Design review of a minibinder for a Bacillales transcriptional regulator

The target was a transcriptional regulator from Bacillales, possibly a single domain of the full protein. Its site was a largely helical, hydrophobic surface with charged residues at the margins.

Target sequence: MKSRFKIFMDILDLIETSQNEDCISKISQKEISSRLCISPTNVSNRLKILAKYNAIVIEAPGAYRLLHNDINYTPYPNVVKVVELLECDPSLIGKYKKQAELLGLEINEVQQAWGYIYDLILKKV

Starting binder, 64 residues in three helices: MKEFKSFEERYDEIMKDYDELLKEASPDMSKKEKSKFALRVLAKLNRKFGKENVQKVFNVLLFS

Predicted starting complex, target first:
Amino acid sequence: MKSRFKIFMDILDLIETSQNEDCISKISQKEISSRLCISPTNVSNRLKILAKYNAIVIEAPGAYRLLHNDINYTPYPNVVKVVELLECDPSLIGKYKKQAELLGLEINEVQQAWGYIYDLILKKV
Amino acid sequence: MKEFKSFEERYDEIMKDYDELLKEASPDMSKKEKSKFALRVLAKLNRKFGKENVQKVFNVLLFS
């Protein structure tokens, strides 16, 4: 638990300390791989996870924006909102724009909530 | 609730229920039926354990 969690935190720390004045971190996956002594495939997979859960934005290869230096941040509060809305009105399933409007969220926030639901449940059934 | 349990005990209880609920999935479910199933699983876990506890456990699950 702690060692796997630490690798995510180490990646976030590298992104944070390499930020330029526009808050963009220009650091290659190869450099992250070298500094943390993990494979490039491991780095790539972890960066995708961090982006999927809104810790970073991948602006381009080797260019990252830090959104939250808080590895416990996830879209789960928005997942809860989606669950509560759709328990009341299941006809909204698949209607991300309508869900976003009714919840007062951006459409990408609703999409990220469903990505979280997918990783936790849908890809396993 | 006034239950006083360690995180490890709470993690085990939530994971046990999560695993049991996932076994209720039918291989014949349509995409829409799978979505309704997922919402039901999350709603049950949130009601039984509290959404904040479920969030902490799922953070560990995703980063494990």
């Amino acid at each position: 638990m702690k060692s796997r969690f630490k690798i995510f935190m180490d990646i976030l720390d590298l992104i944070e300390t390499s930020q330029n004045e526009d808050c963009i971190s220009k650091i290659s996956q190869k450099e992250i791989s070298s500094r943390l002594c993990i494979s490039p495939t491991n780095v790539s997979n972890r960066l995708k996870i961090l982006a999927k859960y809104n810790a970073i934005v991948i602006e381009a290869p080797g260019a990252y924006r830090l959104l939250h230096n808080d590895i416990n941040y996830t879209p789960y509060p928005n997942v809860v909102k989606v669950v509560e809305l759709l328990e009341c009105d299941p006809s909204l399933i698949g209607k991300y724009k309508k869900q976003a409007e009714l919840l007062g969220l951006e459409i990408n926030e609703v999409q990220q909530a469903w990505g979280y639901i997918y990783d936790l449940i849908l890809k396993k059934v | 609730m006034k239950e006083f349990k360690s995180f490890e005990e709470r993690y085990d209880e939530i994971m046990k229920d999560y695993d049991e609920l996932l076994k209720e999935a039918s291989p014949d479910m349509s995409k829409k039926e799978k979505s309704k199933f997922a919402l039901r699983v999350l709603a049950k876990l949130n009601r039984k354990f509290g959404k904040e506890n479920v969030q902490k456990v799922f953070n560990v699950l995703l980063f494990s």

At the outset, the binder's second helix lay against target Val83, Leu86, Ile93, Trp114 and Ile121, its third reached Tyr76 and Leu120, and its first touched Lys124. All structures and effects described here came from computation, not from experiment. Each mutant was made from the best binder up to that point, called the working design, and compared with it.

With histidine in place of binder Gln55, the predicted grip on the target neither tightened nor loosened. Histidine kept the third helix's contact with target Tyr76 and added Pro77, while binder Leu42 and Asn46 stopped packing against Tyr76. The gains and losses may have cancelled, and the starting binder remained the working design.

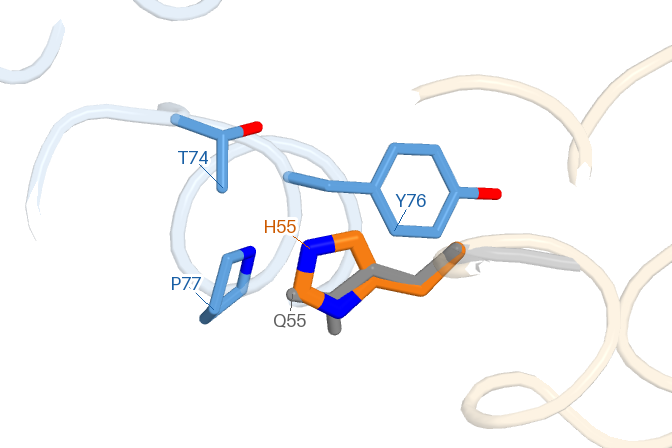
Histidine in place of binder Gln55 near target Thr74, Tyr76 and Pro77, with the old side chain overlaid in gray, the new one in orange and target residues in blue. Dashes in these pictures mark polar contacts in a single prediction; the description keeps to bonds found in a majority of the models.

The next mutant had phenylalanine in place of Lys36, serine in place of Asn46, leucine in place of Lys51 and aspartate in place of Ser64, and its modelled binding was weaker. Phenylalanine added target Pro90 to the existing Ile93 contact. The small serine kept a hydrogen bond to target Tyr76 but no longer packed against it, and neither did binder Leu42. Thinner coverage of that ring may have mattered, though no substitution was isolated.

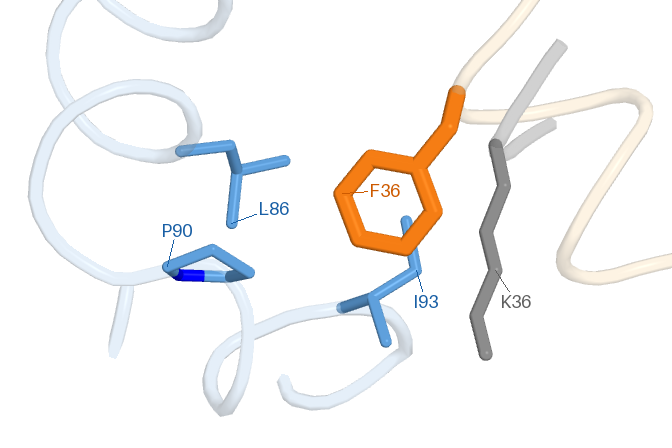
Phenylalanine in place of binder Lys36, with target Leu86, Pro90 and Ile93.

Predicted binding with leucine in place of binder Ala38 was much weaker. Alanine, in the second helix, had fitted against target Ile121 and Leu122, whereas leucine met Ile117 and Ile121. Binder Phe37 lost target Ile121, and binder Tyr18 lost its hydrogen bond to target Lys124. The larger side chain probably crowded a close fit between helices.

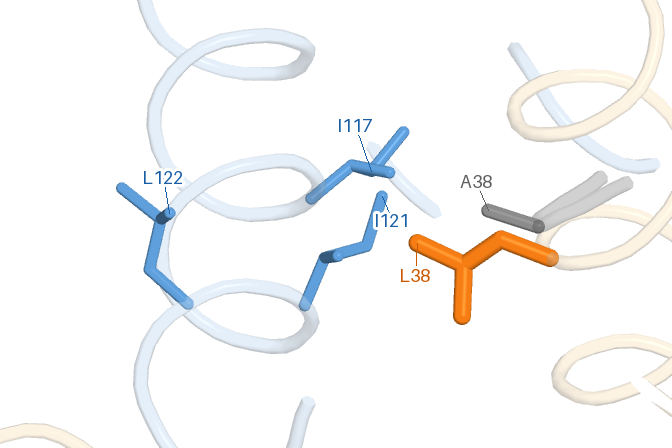
Leucine in place of binder Ala38, with target Ile117, Ile121 and Leu122.

With lysine in place of Glu3, glutamate in place of Asp12, isoleucine in place of Val54 and tyrosine in place of Asn59, the binder's computed grip tightened. Positions 3 and 12 had no steady target contact before or after, and isoleucine touched target Tyr76 as valine had. Tyrosine traded hydrogen bonds to target Tyr116 and the Asn72 backbone for packing against Phe5 and Thr74. Burying an aromatic ring plausibly helped, but the credit could not be divided. All four substitutions entered the working design.

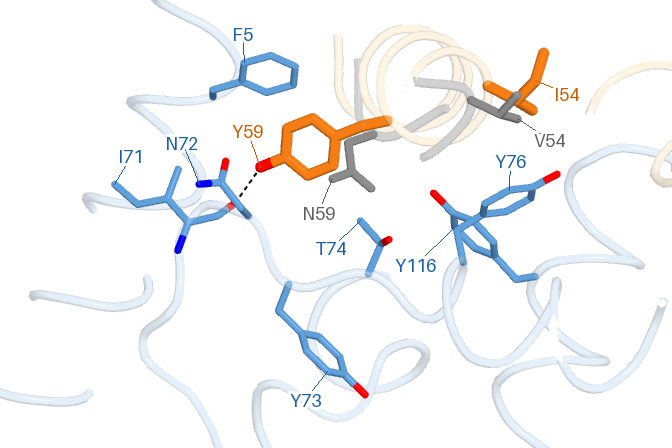
Tyrosine in place of binder Asn59 and isoleucine in place of Val54, with target residues including Phe5, Thr74, Tyr76 and Tyr116.

Another mutant combined histidine in place of Lys36, proline in place of Ala43, glutamate in place of Lys51 and phenylalanine in place of Tyr59, and was predicted to bind more weakly than the new working design. Phenylalanine reached a hydrophobic patch including target Phe8, Ile49 and Tyr53. However, glutamate sat near the like charge of target Glu84, and proline, which lacks a backbone hydrogen-bond donor, fell within the second helix. Either could have outweighed the new packing.

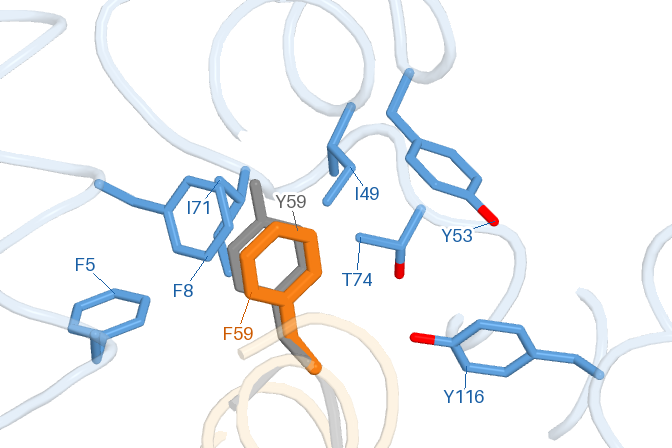
Phenylalanine in place of binder Tyr59, old binder overlaid, with target residues including Phe5, Phe8, Ile49 and Tyr53.

Modelled binding was weaker with valine in place of Leu22, glycine in place of both Lys34 and Lys36, and tyrosine in place of Phe37. Binder positions 22 and 37 both lost target Ile121, and Gly36 only grazed target Ile93. Lost hydrophobic contact, perhaps compounded by glycine's tendency to destabilize helices, was a reasonable explanation.

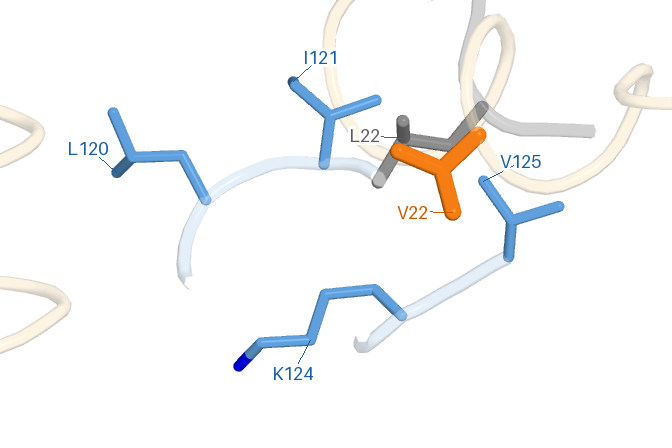
Valine in place of binder Leu22, with target Leu120, Ile121, Lys124 and Val125.

Histidine in place of binder Gln55 was then tried in the updated working design, and the predicted grip loosened sharply. Glutamine had touched target Tyr76 and Pro77, but histidine now lay against Thr74 and Pro77, and binder Asn46 lost its hydrogen bond to Tyr76. The contrast with the earlier neutral result suggested a dependence on neighbours, possibly binder Ile54 and Tyr59.

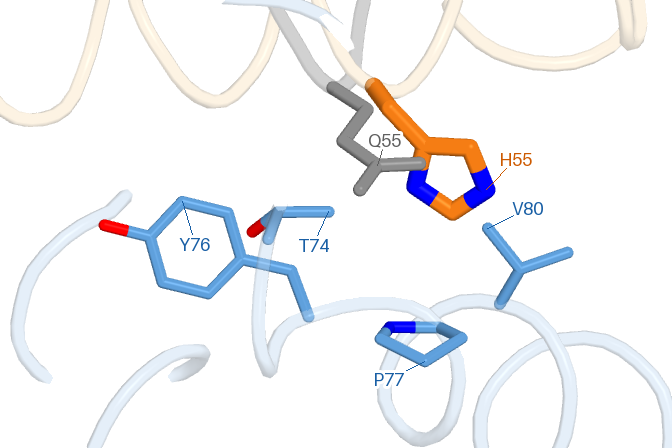
Histidine in place of binder Gln55, old binder overlaid, with target Thr74, Tyr76, Pro77 and Val80.

A mutant with tyrosine in place of Leu22, asparagine in place of Leu39, lysine in place of Leu42 and arginine in place of Ile54 had far weaker computed binding. It could not be placed reliably on the target, so its contacts were unknown. Binder Leu39 and Leu42 had covered target Val83, Leu86, Ile93, Trp114, Ile117 and Ile121 between them, and polar or charged replacements probably suited that oily surface poorly.

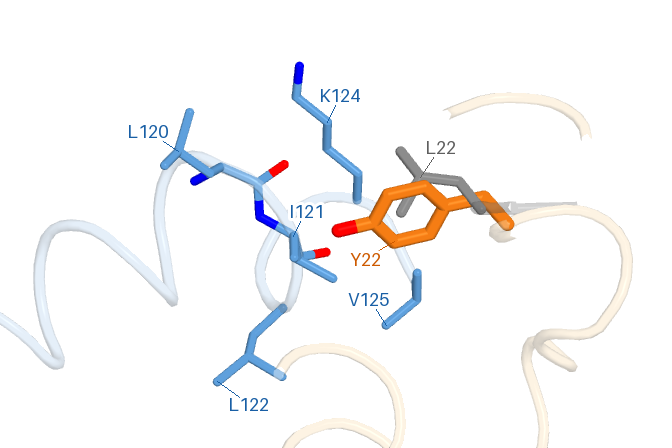
Tyrosine in place of binder Leu22, laid onto the earlier pose, with target Leu120, Ile121, Leu122, Lys124 and Val125.

Predicted binding with phenylalanine in place of binder Asn46 was stronger. This second-helix position gave up its hydrogen bond to target Tyr76 and packed against Val80 and Val83, nonpolar partners well suited to a ring. The binder also shifted, bringing its N-terminal Lys2, Lys3 and Phe4 onto target Asp13, His68 and Met9, respectively. The benefit may have come from both the local packing and the new pose. This mutant became the working design.

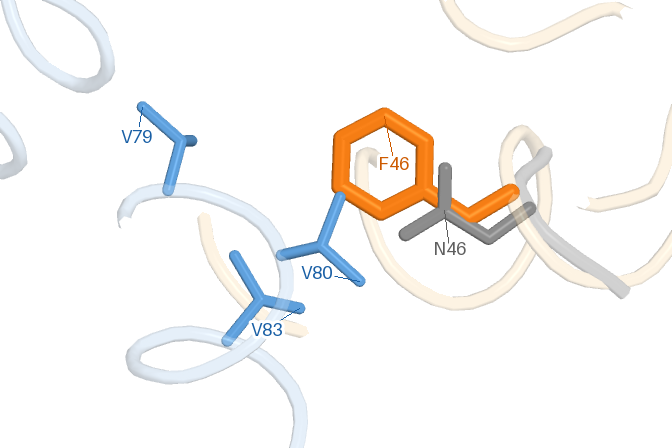
Phenylalanine in place of binder Asn46, old binder overlaid, with target Val79, Val80 and Val83.

With alanine in place of Lys3, tryptophan in place of Phe4, leucine in place of Phe37 and isoleucine in place of Leu62, the modelled grip loosened greatly. Alanine lost the hydrogen bond to target His68. Binder Phe4 had nestled among target Met9, Leu12, Asp13, Glu16, Leu66 and His68, but the bulkier tryptophan kept only Met9. Leucine lost target Val125, and isoleucine retained only Tyr53. With contact shrinking at every changed position, none could be singled out.

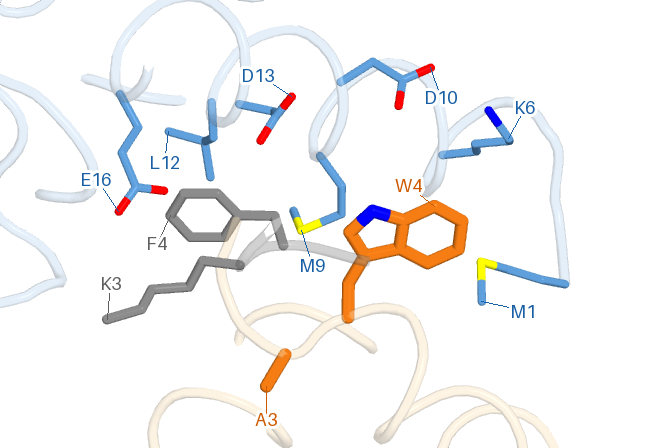
Tryptophan in place of binder Phe4 and alanine in place of Lys3, with target residues including Met9, Leu12, Asp13 and Glu16.

The mutant with glutamate in place of binder Arg47 was predicted to bind more weakly than the working design. Arginine had formed a salt bridge from the second helix to target Glu87, whereas glutamate found no steady partner, as would be expected after a charge reversal. Contacts at the binder's N-terminus were also lost.

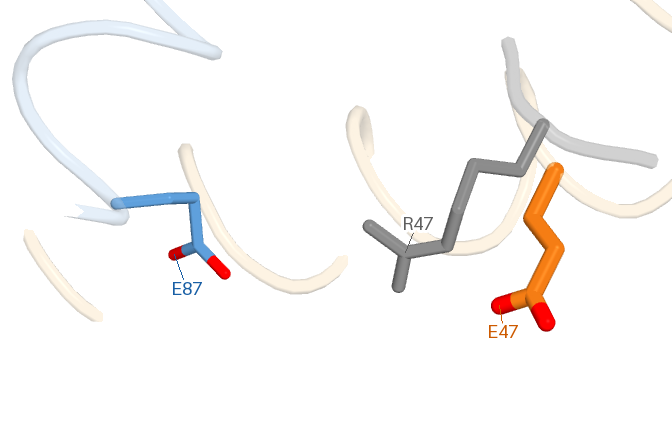
Glutamate in place of binder Arg47, with target Glu87.

Computed binding with valine in place of binder Phe46 was much weaker. Valine only brushed target Val80 and missed Val83, the pose moved, and the binder's N-terminus lost contacts with target Met9, Asp13 and His68. Taken with the asparagine result, this suggested that the position needed reach as well as hydrophobicity.

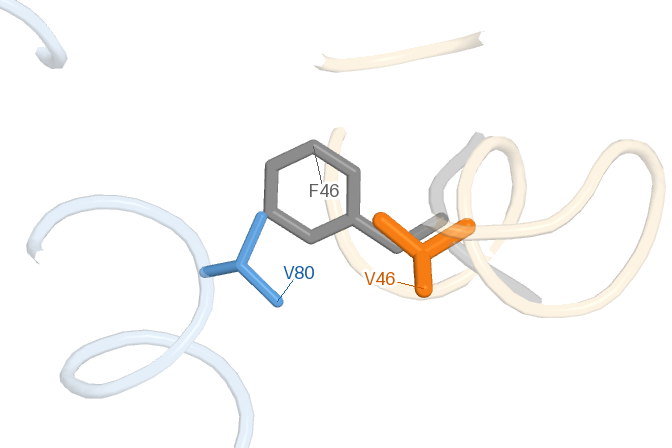
Valine in place of binder Phe46, old binder overlaid, with target Val80.

With phenylalanine in place of binder Val60, the predicted grip slackened considerably. Both side chains packed from the third helix against target Phe5, so the local contacts did not explain the result. The same N-terminal contacts disappeared, perhaps displaced by the added bulk.

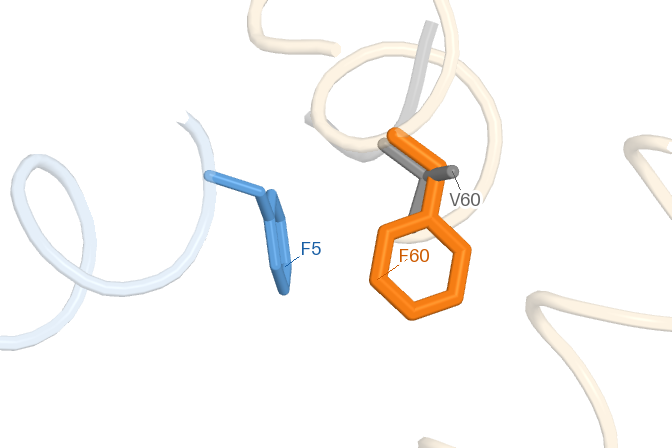
Phenylalanine in place of binder Val60, with target Phe5.

The mutant with methionine in place of binder Phe63 had weaker modelled binding. Near the end of the third helix, phenylalanine had packed against target Phe5, Phe8, Ile49, Leu50, Tyr53 and Ala55, with a backbone hydrogen bond to Arg4. Methionine kept only Leu50 and Tyr53, and the pose shifted. A flexible chain apparently filled this pocket less well than a flat ring.

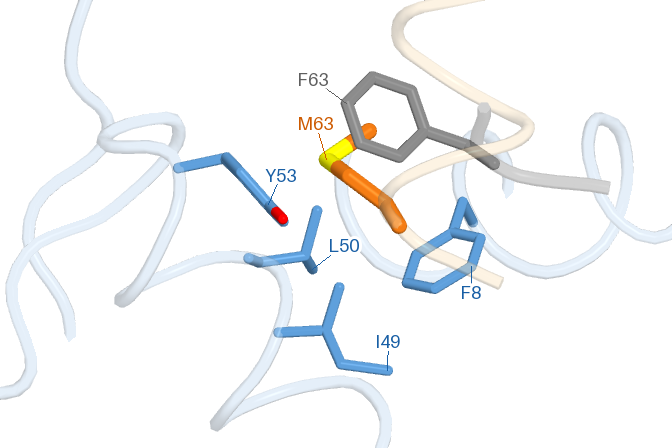
Methionine in place of binder Phe63, old binder overlaid, with target Phe8, Ile49, Leu50 and Tyr53.

Predicted binding was far weaker with leucine in place of Phe7, isoleucine in place of Lys34, methionine in place of Phe58 and tyrosine in place of Leu61. Leucine lost target Phe5 and Met9, and methionine lost Tyr116. Isoleucine and tyrosine found new partners, including target Tyr118 and Lys123, but the binder moved and shed N-terminal contacts. Removing the phenylalanine rings may have cost more than these additions returned.

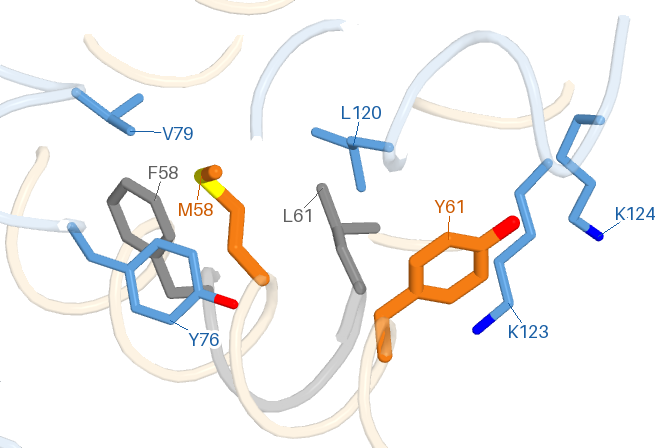
Methionine in place of binder Phe58 and tyrosine in place of Leu61, old binder overlaid, with target Tyr76, Val79, Leu120, Lys123 and Lys124.

With aspartate in place of binder Phe37, the computed grip loosened markedly. The ring had covered target Ile121 and Val125 from the second helix, while aspartate made no steady contact, and the binder's N-terminal contacts thinned again. A short, charged side chain was probably a poor match for those nonpolar partners.

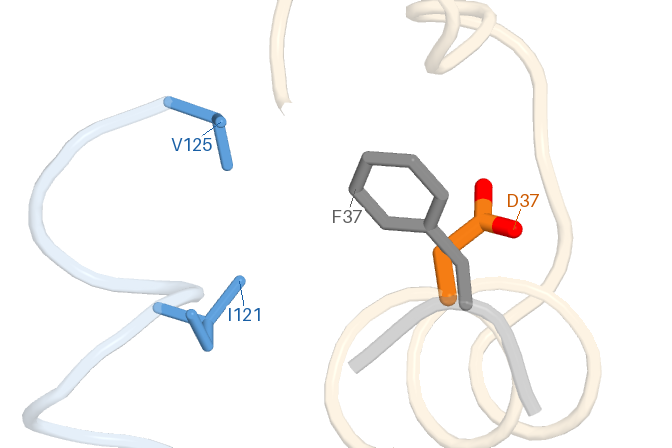
Aspartate in place of binder Phe37, with target Ile121 and Val125.

The best design overall was the mutant that introduced phenylalanine in place of Asn46, which also carried Lys3, Glu12, Ile54 and Tyr59. Its predicted binding was far stronger than that of the starting binder, and its interface was modelled with confidence.

Final sequence: MKKFKSFEERYEEIMKDYDELLKEASPDMSKKEKSKFALRVLAKLFRKFGKENIQKVFYVLLFS

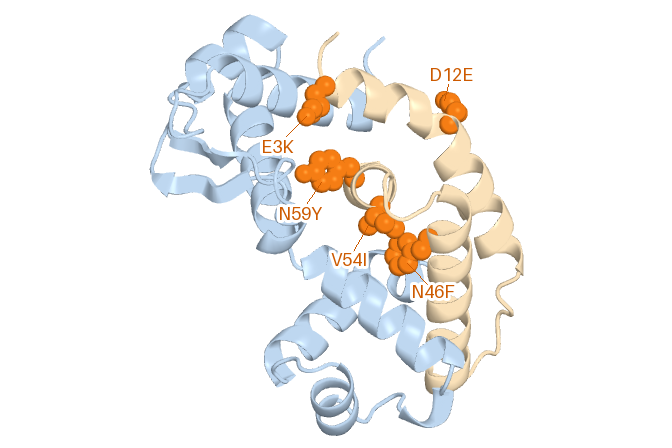
The whole final complex, with the target in pale blue, the binder in pale orange and side chains that differ from the start as orange spheres.

For this target, the predictions favored broad hydrophobic coverage with closely matched side-chain sizes. Single substitutions supported a large aromatic at binder position 46 against target Val80 and Val83, phenylalanine at 37 over Ile121 and Val125, and phenylalanine at 63 in the pocket around Phe8 and Tyr53. They also favored compact residues at binder positions 38 and 60, and a positive charge at 47 facing target Glu87. Support for binder Leu39, Leu42, Phe58, Tyr59 and Leu62 rested on contacts and combined substitutions, as did that for Lys3, Phe4 and Phe7 near target His68 and Met9. Those N-terminal contacts often faded after distant changes, so they appeared sensitive to the whole pose. The predictions weighed against polar residues on the hydrophobic face, extra bulk at close fits and, less certainly, acidic residues near target Glu84 and glycine or proline within the second helix.